# Tuning an antibody against a SAM-dependent methyltransferase

The starting design is an antibody Fv placed against a SAM-dependent methyltransferase from Betaproteobacteria, or possibly one domain of it. All structures and binding outcomes here are computed, and none has been tested experimentally.

Target sequence: MITTTIAELQSALRLLANDIAVSVPWDALHKWAGSNPLAVEHYAQLQGLWNEVWWEANRATPAPAVYLYHGSAKLTLVRESTLDDPPAVALQDLACISVPQ

Starting design: VH: EVQLQESGPSLVKPSQTLSLTCSVTGDSVTSGLWSWIRKFPGNKLEYMGYIIFDGDELYHPSLKSRISITRDTSKNQYYLQLNSVTTEDTATYYCARGKPGYWGQGTSVTVSS VL: DIVLTQSPATLSVTPGDSVSLSCRASQSVLSHLHWYQQKSHESPRLLIKYASKLMSGIPSRFSGSGSGTDFTLSINSVETEDFGMYFCQQSLGFIATFGGGTKLEIK

Predicted starting complex, target first:
Amino acid sequence: MITTTIAELQSALRLLANDIAVSVPWDALHKWAGSNPLAVEHYAQLQGLWNEVWWEANRATPAPAVYLYHGSAKLTLVRESTLDDPPAVALQDLACISVPQ
Amino acid sequence: EVQLQESGPSLVKPSQTLSLTCSVTGDSVTSGLWSWIRKFPGNKLEYMGYIIFDGDELYHPSLKSRISITRDTSKNQYYLQLNSVTTEDTATYYCARGKPGYWGQGTSVTVSS
Amino acid sequence: DIVLTQSPATLSVTPGDSVSLSCRASQSVLSHLHWYQQKSHESPRLLIKYASKLMSGIPSRFSGSGSGTDFTLSINSVETEDFGMYFCQQSLGFIATFGGGTKLEIK
Repeated sequence: MITTTIAELQSALRLLANDIAVSVPWDALHKWAGSNPLAVEHYAQLQGLWNEVWWEANRATPAPAVYLYHGSAKLTLVRESTLDDPPAVALQDLACISVPQ
Repeated sequence: EVQLQESGPSLVKPSQTLSLTCSVTGDSVTSGLWSWIRKFPGNKLEYMGYIIFDGDELYHPSLKSRISITRDTSKNQYYLQLNSVTTEDTATYYCARGKPGYWGQGTSVTVSS
Repeated sequence: DIVLTQSPATLSVTPGDSVSLSCRASQSVLSHLHWYQQKSHESPRLLIKYASKLMSGIPSRFSGSGSGTDFTLSINSVETEDFGMYFCQQSLGFIATFGGGTKLEIK
């Protein structure tokens, strides 16, 4: 169900809000998106979900940037402040522009 | 300070597998993103792929059928395997940390009969 | 793939000249464009990340500008140690791509 798939993403993002990184399998992402590869609108929706999840617990602060590691099996999301050398690709940038996969 | 050093054969025969090692000091291969990049004769650079901190990897689409990047965390090393090489795989191979980031010194590989 | 086109291919100058190197992308890369220097028999060295952020230890005569599709690396008053190859690299895609390089050589 669409609601269940969104709930799975929200649960993963709540883990990210309390931890440095979370991974989401591509199977789950493609099922949620209904497409492969993900498009700009799916990254924009993911950014929106992250903003909502962050706001639930941290209303006084804007959501931190999220960076992406793209692997063959899963997409790994990390928060900006937890790695010395964050990946080059930010979620907020993918929400604005298409990139080759 | 992180340091990367490539090692492996300088000559490989066509149809064989090219195997290279990157030895890492000053940081753990379980931290960040670790790449292989090659420079062809004529100064053309190609980003081959990477392995990330949890062991997942991503490859250039043109190489996906014959490339493998793996690691050994106990040795703090990561590896390139490129199967079924041809003379077009003749290049200087670099390991690198980050995208963008730090590169090793490079190792020259010739594919020749 | 995002294609990066560097121009000119070769730039012959006298020490003390100021120069600009161009990198153009086939689509916008926002500010995810980086510059490397590679001297003979050395590994590439990152000079500038994210279009304009000068890396620690790089002389202030180097600067970068641009966003979207058009980027410039500038060197004010070229010194003899500056001769070599310069590459741009984009990191907006998960798989990076590089420009073909500009050779900066003594006239």

The prefixes H: and L: mark the antibody's heavy and light chains, each numbered sequentially, and unprefixed residues belong to the target. CDR-H2 lies along the strands and connecting loop from Tyr69 to Thr76, while CDR-H3 reaches Asp85. The light chain meets the helix bearing Asp93 and Leu94 and the tail beyond it. Each trial is compared with the baseline, the best design so far.

## Trial 1

What does H:Tyr50→Phe do in CDR-H2?

Prediction: Affinity falls sharply in the model. Tyrosine hydrogen-bonds to the backbone of His70, whereas the variant cannot be placed reliably. Phenylalanine lacks only the hydroxyl, which suggests that this bond helps position the antibody.

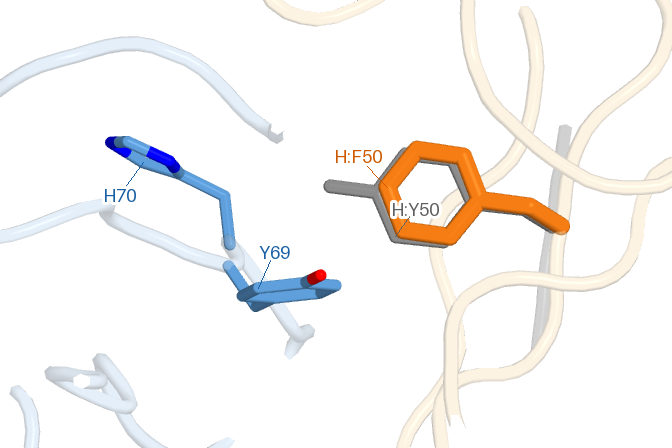
H:Tyr50→Phe beside Tyr69 and His70, with the old side chain gray, the new one orange and target residues blue. Throughout, dashed lines are the polar contacts of just the one model drawn; a bond that most other predictions lack is treated as absent in the text.

## Trial 2

How does L:Gln27→Leu fare in CDR-L1?

Prediction: The substitution is predicted to be severely damaging. Glutamine hydrogen-bonds to the backbone of Ser98, which leucine's side chain cannot do. No dependable binding arrangement emerges, plausibly because the tail loses a polar anchor.

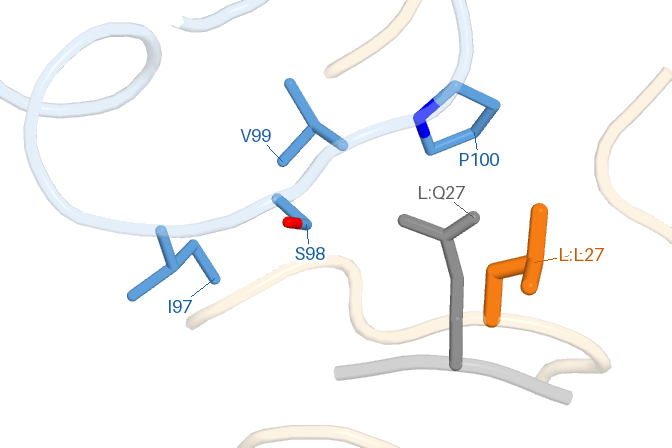
L:Gln27→Leu with Ile97, Ser98, Val99 and Pro100.

## Trial 3

What follows from L:Val29→Ile, also in CDR-L1?

Prediction: Predicted affinity is about the same. Neither residue keeps steady contact with the target, so the extra carbon probably has little to act on. Valine stays.

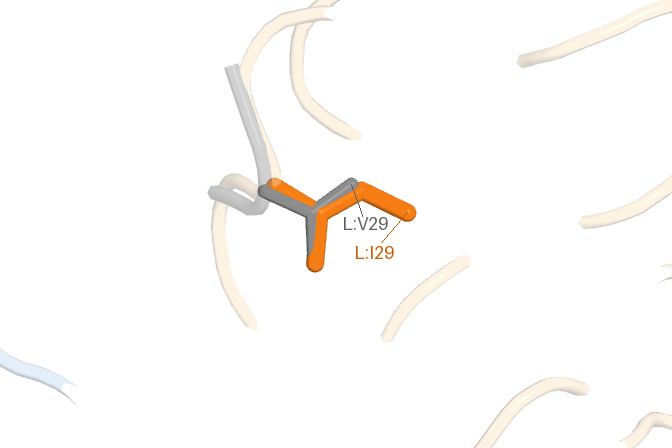
L:Val29→Ile, with no target residue near enough to draw.

## Trial 4

What happens when H:Asp56→Tyr in CDR-H2 accompanies L:Phe94→Gly in CDR-L3?

Prediction: The modelled interface deteriorates badly. Aspartate hydrogen-bonds to Ser72 and the backbone from Ser72 to Lys74, and forms a salt bridge with Lys74. Phenylalanine rests against His70 and Leu94. The variant's placement is uncertain, and either the lost charge or the lost ring could be responsible.

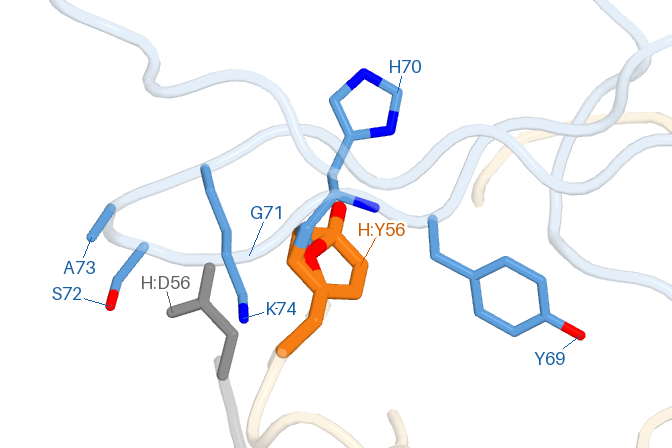
H:Asp56→Tyr with the stretch from Tyr69 to Lys74.

## Trial 5

How does the complex respond to L:Gly93→Gln in CDR-L3?

Prediction: Predicted affinity increases. Glycine only grazes Val99 and Pro100, while glutamine hydrogen-bonds to the backbone of Pro100. The backbone of L:Phe94 also gains a bond to Gln101, although L:Leu92 leaves Ile97. A firmer polar hold on the tail likely explains the gain, and this becomes the baseline.

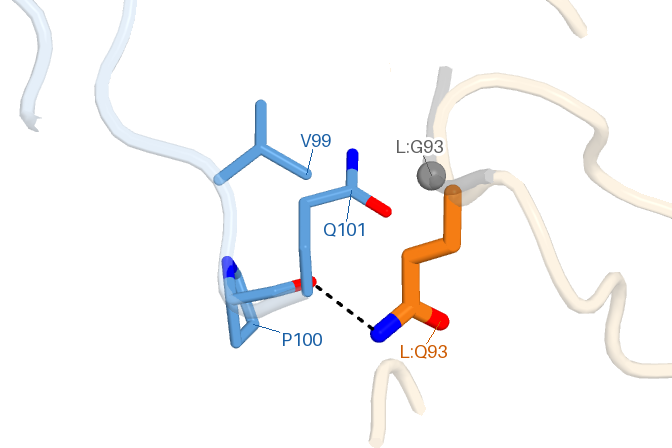
L:Gly93→Gln with Val99, Pro100 and Gln101.

## Trial 6

At the same position, what does L:Gln93→Lys do?

Prediction: Predicted affinity is much lower. Lysine keeps the bond to Pro100 and adds packing against Val99, and H:Asp54 gains a bond to Thr76, but L:Gln27 loses its bond to Ser98. The longer, charged side chain may unsettle the tail, though the contacts hardly explain so large a drop. Glutamine stays.

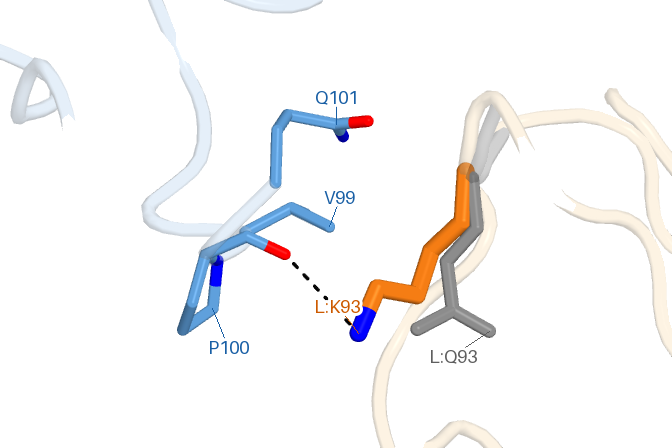
L:Gln93→Lys with Val99, Pro100 and Gln101.

## Trial 7

What comes of pairing H:Leu33→Gln in CDR-H1 with H:Asp56→Ala?

Prediction: Predicted affinity decreases. Glutamine lies against Tyr69 as leucine does. Alanine, however, merely brushes Gly71 and Lys74, giving up aspartate's hydrogen bonds and salt bridge, and H:Tyr50 stops packing against His70. The missing carboxylate is a plausible cause, but neither substitution is tested alone.

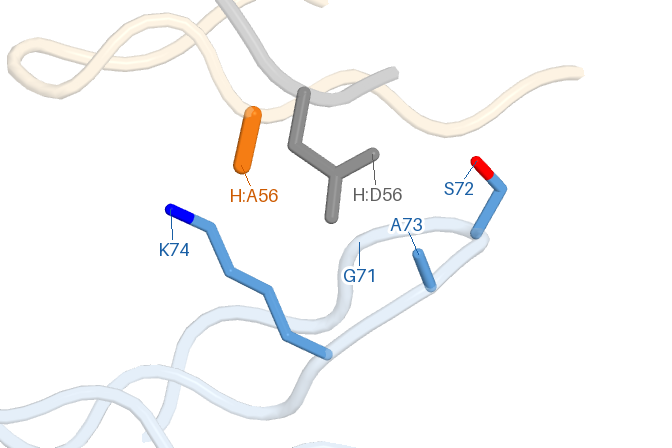
H:Asp56→Ala with Gly71, Ser72, Ala73 and Lys74.

## Trial 8

How do H:Phe53→Tyr in CDR-H2 and L:Gln27→Phe fare together?

Prediction: The pair is predicted to be damaging. Tyrosine preserves the packing against Tyr69 and Thr76. The new phenylalanine covers Ile97, Ser98 and Pro100 but makes no hydrogen bond to Ser98, and H:Asp56 loses its salt bridge. This fits the polar preference at L:27 in trial 2, although the tyrosine may share the blame.

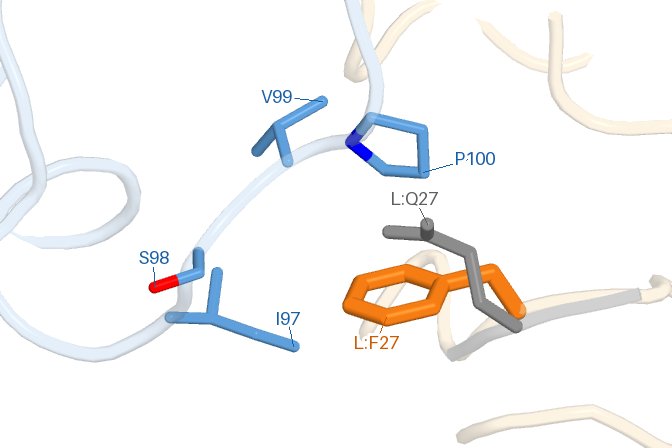
L:Gln27→Phe with Ile97, Ser98, Val99 and Pro100.

## Trial 9

What is the effect of L:Tyr50→Val in CDR-L2 combined with L:Phe94→Gly?

Prediction: The modelled interface deteriorates. Valine packs against Pro87, where tyrosine only skims Asp85 and Pro86. Glycine retains a faint touch on His70 in place of phenylalanine's contacts with Leu68, His70, Val89, Leu94 and Gln101. The antibody shifts, losing the H:Asp56 salt bridge and the L:Gln27 bond to Ser98. An emptied pocket could explain this, but the two effects cannot be separated.

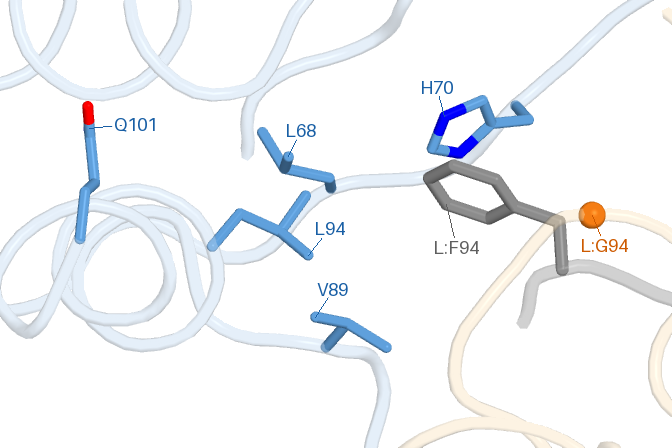
L:Phe94→Gly with Leu68, His70, Val89, Leu94 and Gln101.

## Trial 10

What does H:Glu57→Asp do in CDR-H2?

Prediction: The substitution is predicted to be tolerated, with no clear gain. Both acids hydrogen-bond to Ser72 and pair with it backbone to backbone, so the shorter one apparently serves equally well. Glutamate stays.

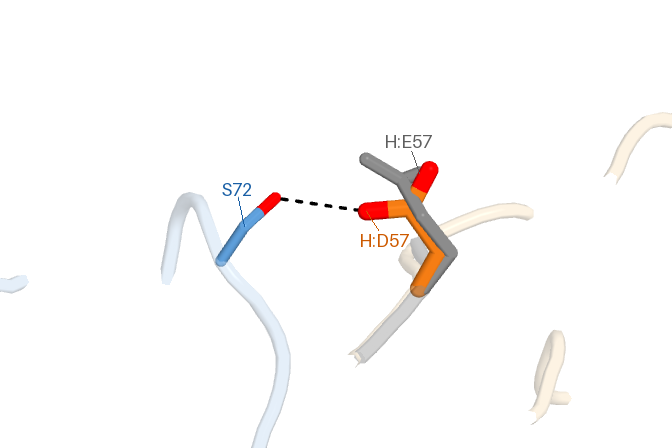
H:Glu57→Asp with Ser72.

## Trial 11

And next door, how does H:Leu58→Ile fare?

Prediction: Predicted affinity falls steeply. Leucine rests against His70, while the isoleucine variant yields no trustworthy complex. Isoleucine branches closer to the backbone and may fit poorly here, though no contacts are available to confirm that.

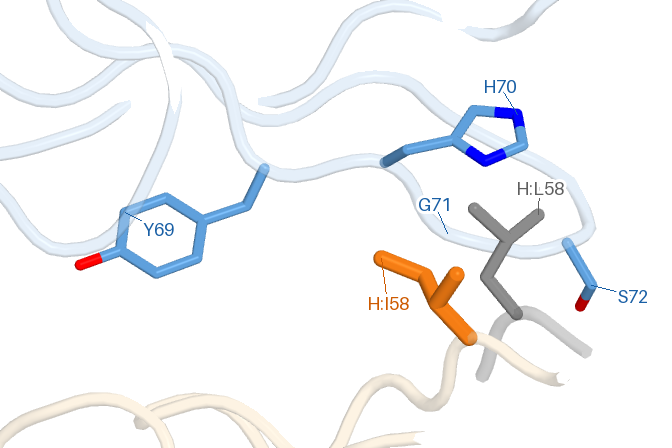
H:Leu58→Ile with Tyr69, His70, Gly71 and Ser72.

## Trial 12

What does the same exchange do in CDR-L3, as L:Leu92→Ile?

Prediction: Predicted affinity is essentially unchanged. Isoleucine keeps the Val99 contact and the backbone bond to Gln101. It also reaches Leu94, and L:Ile2 meets Val99, but this extra packing brings no evident benefit. The baseline stands.

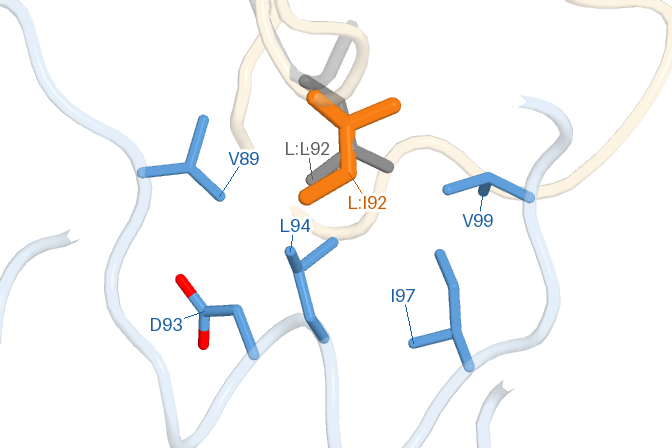
L:Leu92→Ile with Val89, Asp93, Leu94, Ile97 and Val99.

## Trial 13

What follows from H:Lys99→Met in CDR-H3?

Prediction: Predicted affinity decreases greatly. Lysine just brushes Pro87, and methionine is similarly peripheral at Pro86 and Pro87. Elsewhere, the H:Asp56 salt bridge, the L:Gln27 bond to Ser98 and the L:Leu92 contact with Val99 disappear. Positive charge near Asp84 and Asp85 may matter, but the local contacts do not explain the loss.

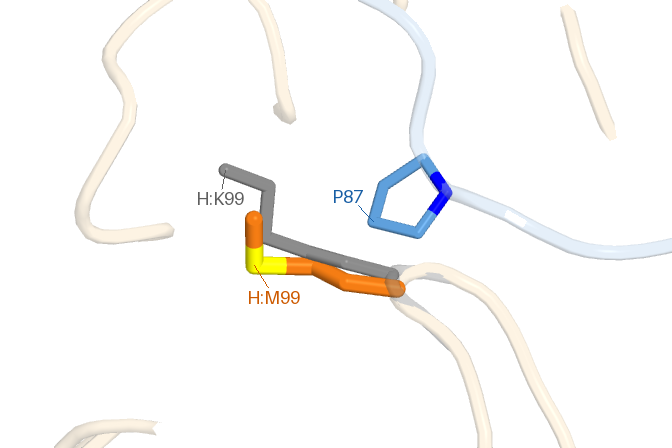
H:Lys99→Met with Pro87.

## Trial 14

What happens when H:Ile52→Leu in CDR-H2 joins L:Leu92→Ile?

Prediction: The pair is predicted to be advantageous. H:Leu52 packs against Tyr69 as isoleucine does, L:Ile92 again adds contact with Leu94, and H:Arg97 gains a salt bridge with Asp84. Since L:Leu92→Ile is neutral alone, the gain probably needs H:Leu52, by itself or in combination. Both enter the baseline.

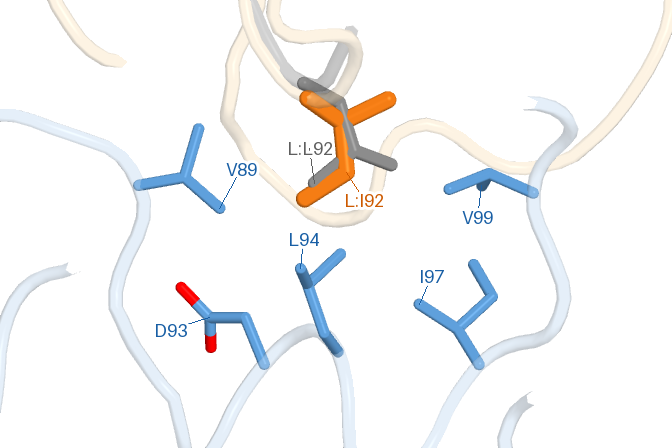
L:Leu92→Ile with Val89, Asp93, Leu94, Ile97 and Val99.

## Trial 15

How does H:Gly101→Arg fare in CDR-H3?

Prediction: The modelled interface improves. Glycine scarcely reaches Pro86, whereas arginine lies against Asp85 and forms a salt bridge with it. H:Arg97 gains a bond to the backbone of Leu83, and L:His34 and L:Leu46 close onto Pro86. Matching this acidic loop with positive charge probably draws it in. The substitution is kept.

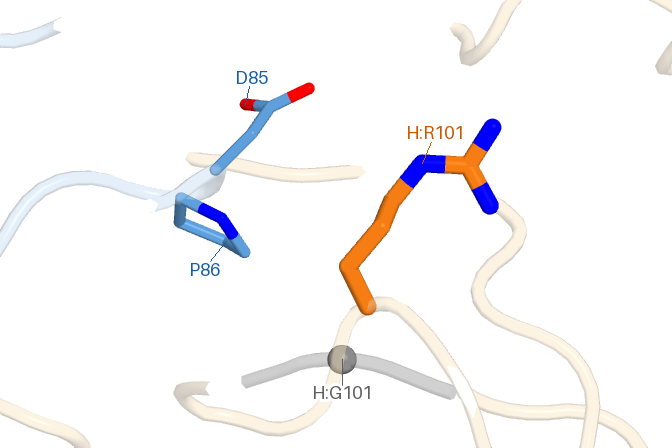
H:Gly101→Arg with Asp85 and Pro86.

## What this target wants

The best design carries H:Ile52→Leu, H:Gly101→Arg, L:Leu92→Ile and L:Gly93→Gln. Its interface is confidently modelled, and its predicted affinity is far higher than at the start.

Final design: VH: EVQLQESGPSLVKPSQTLSLTCSVTGDSVTSGLWSWIRKFPGNKLEYMGYILFDGDELYHPSLKSRISITRDTSKNQYYLQLNSVTTEDTATYYCARGKPRYWGQGTSVTVSS VL: DIVLTQSPATLSVTPGDSVSLSCRASQSVLSHLHWYQQKSHESPRLLIKYASKLMSGIPSRFSGSGSGTDFTLSINSVETEDFGMYFCQQSIQFIATFGGGTKLEIK

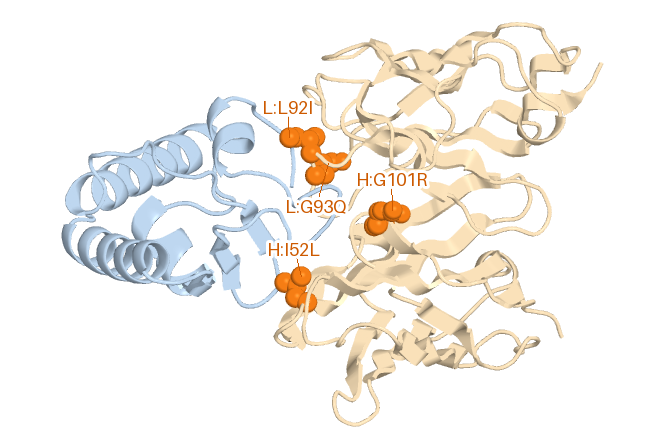
The final complex, with the target pale blue, the antibody pale orange and the substituted side chains as orange spheres.

Along Tyr69 to Lys74, the predictions favor a hydroxyl at H:Tyr50 for the His70 backbone and leucine at H:58. Leucine at H:52, alongside L:Ile92, also suits the model. H:Asp56 appears to anchor the loop and L:Phe94 to fill a largely hydrophobic pocket, although both are only ever changed alongside other residues.

Around Asp84 and Asp85, the predictions favor positive side chains, supplied by H:Arg97, H:Lys99 and H:Arg101. Along the tail, they favor neutral hydrogen bonding to the backbone from L:Gln27 and L:Gln93.

Conservative changes at L:29, H:57 and L:92 are predicted to be tolerated. The changes to avoid are replacing polar anchors with hydrophobic residues, putting lysine at L:93, removing the charge at H:99, and assuming that leucine and isoleucine are interchangeable everywhere.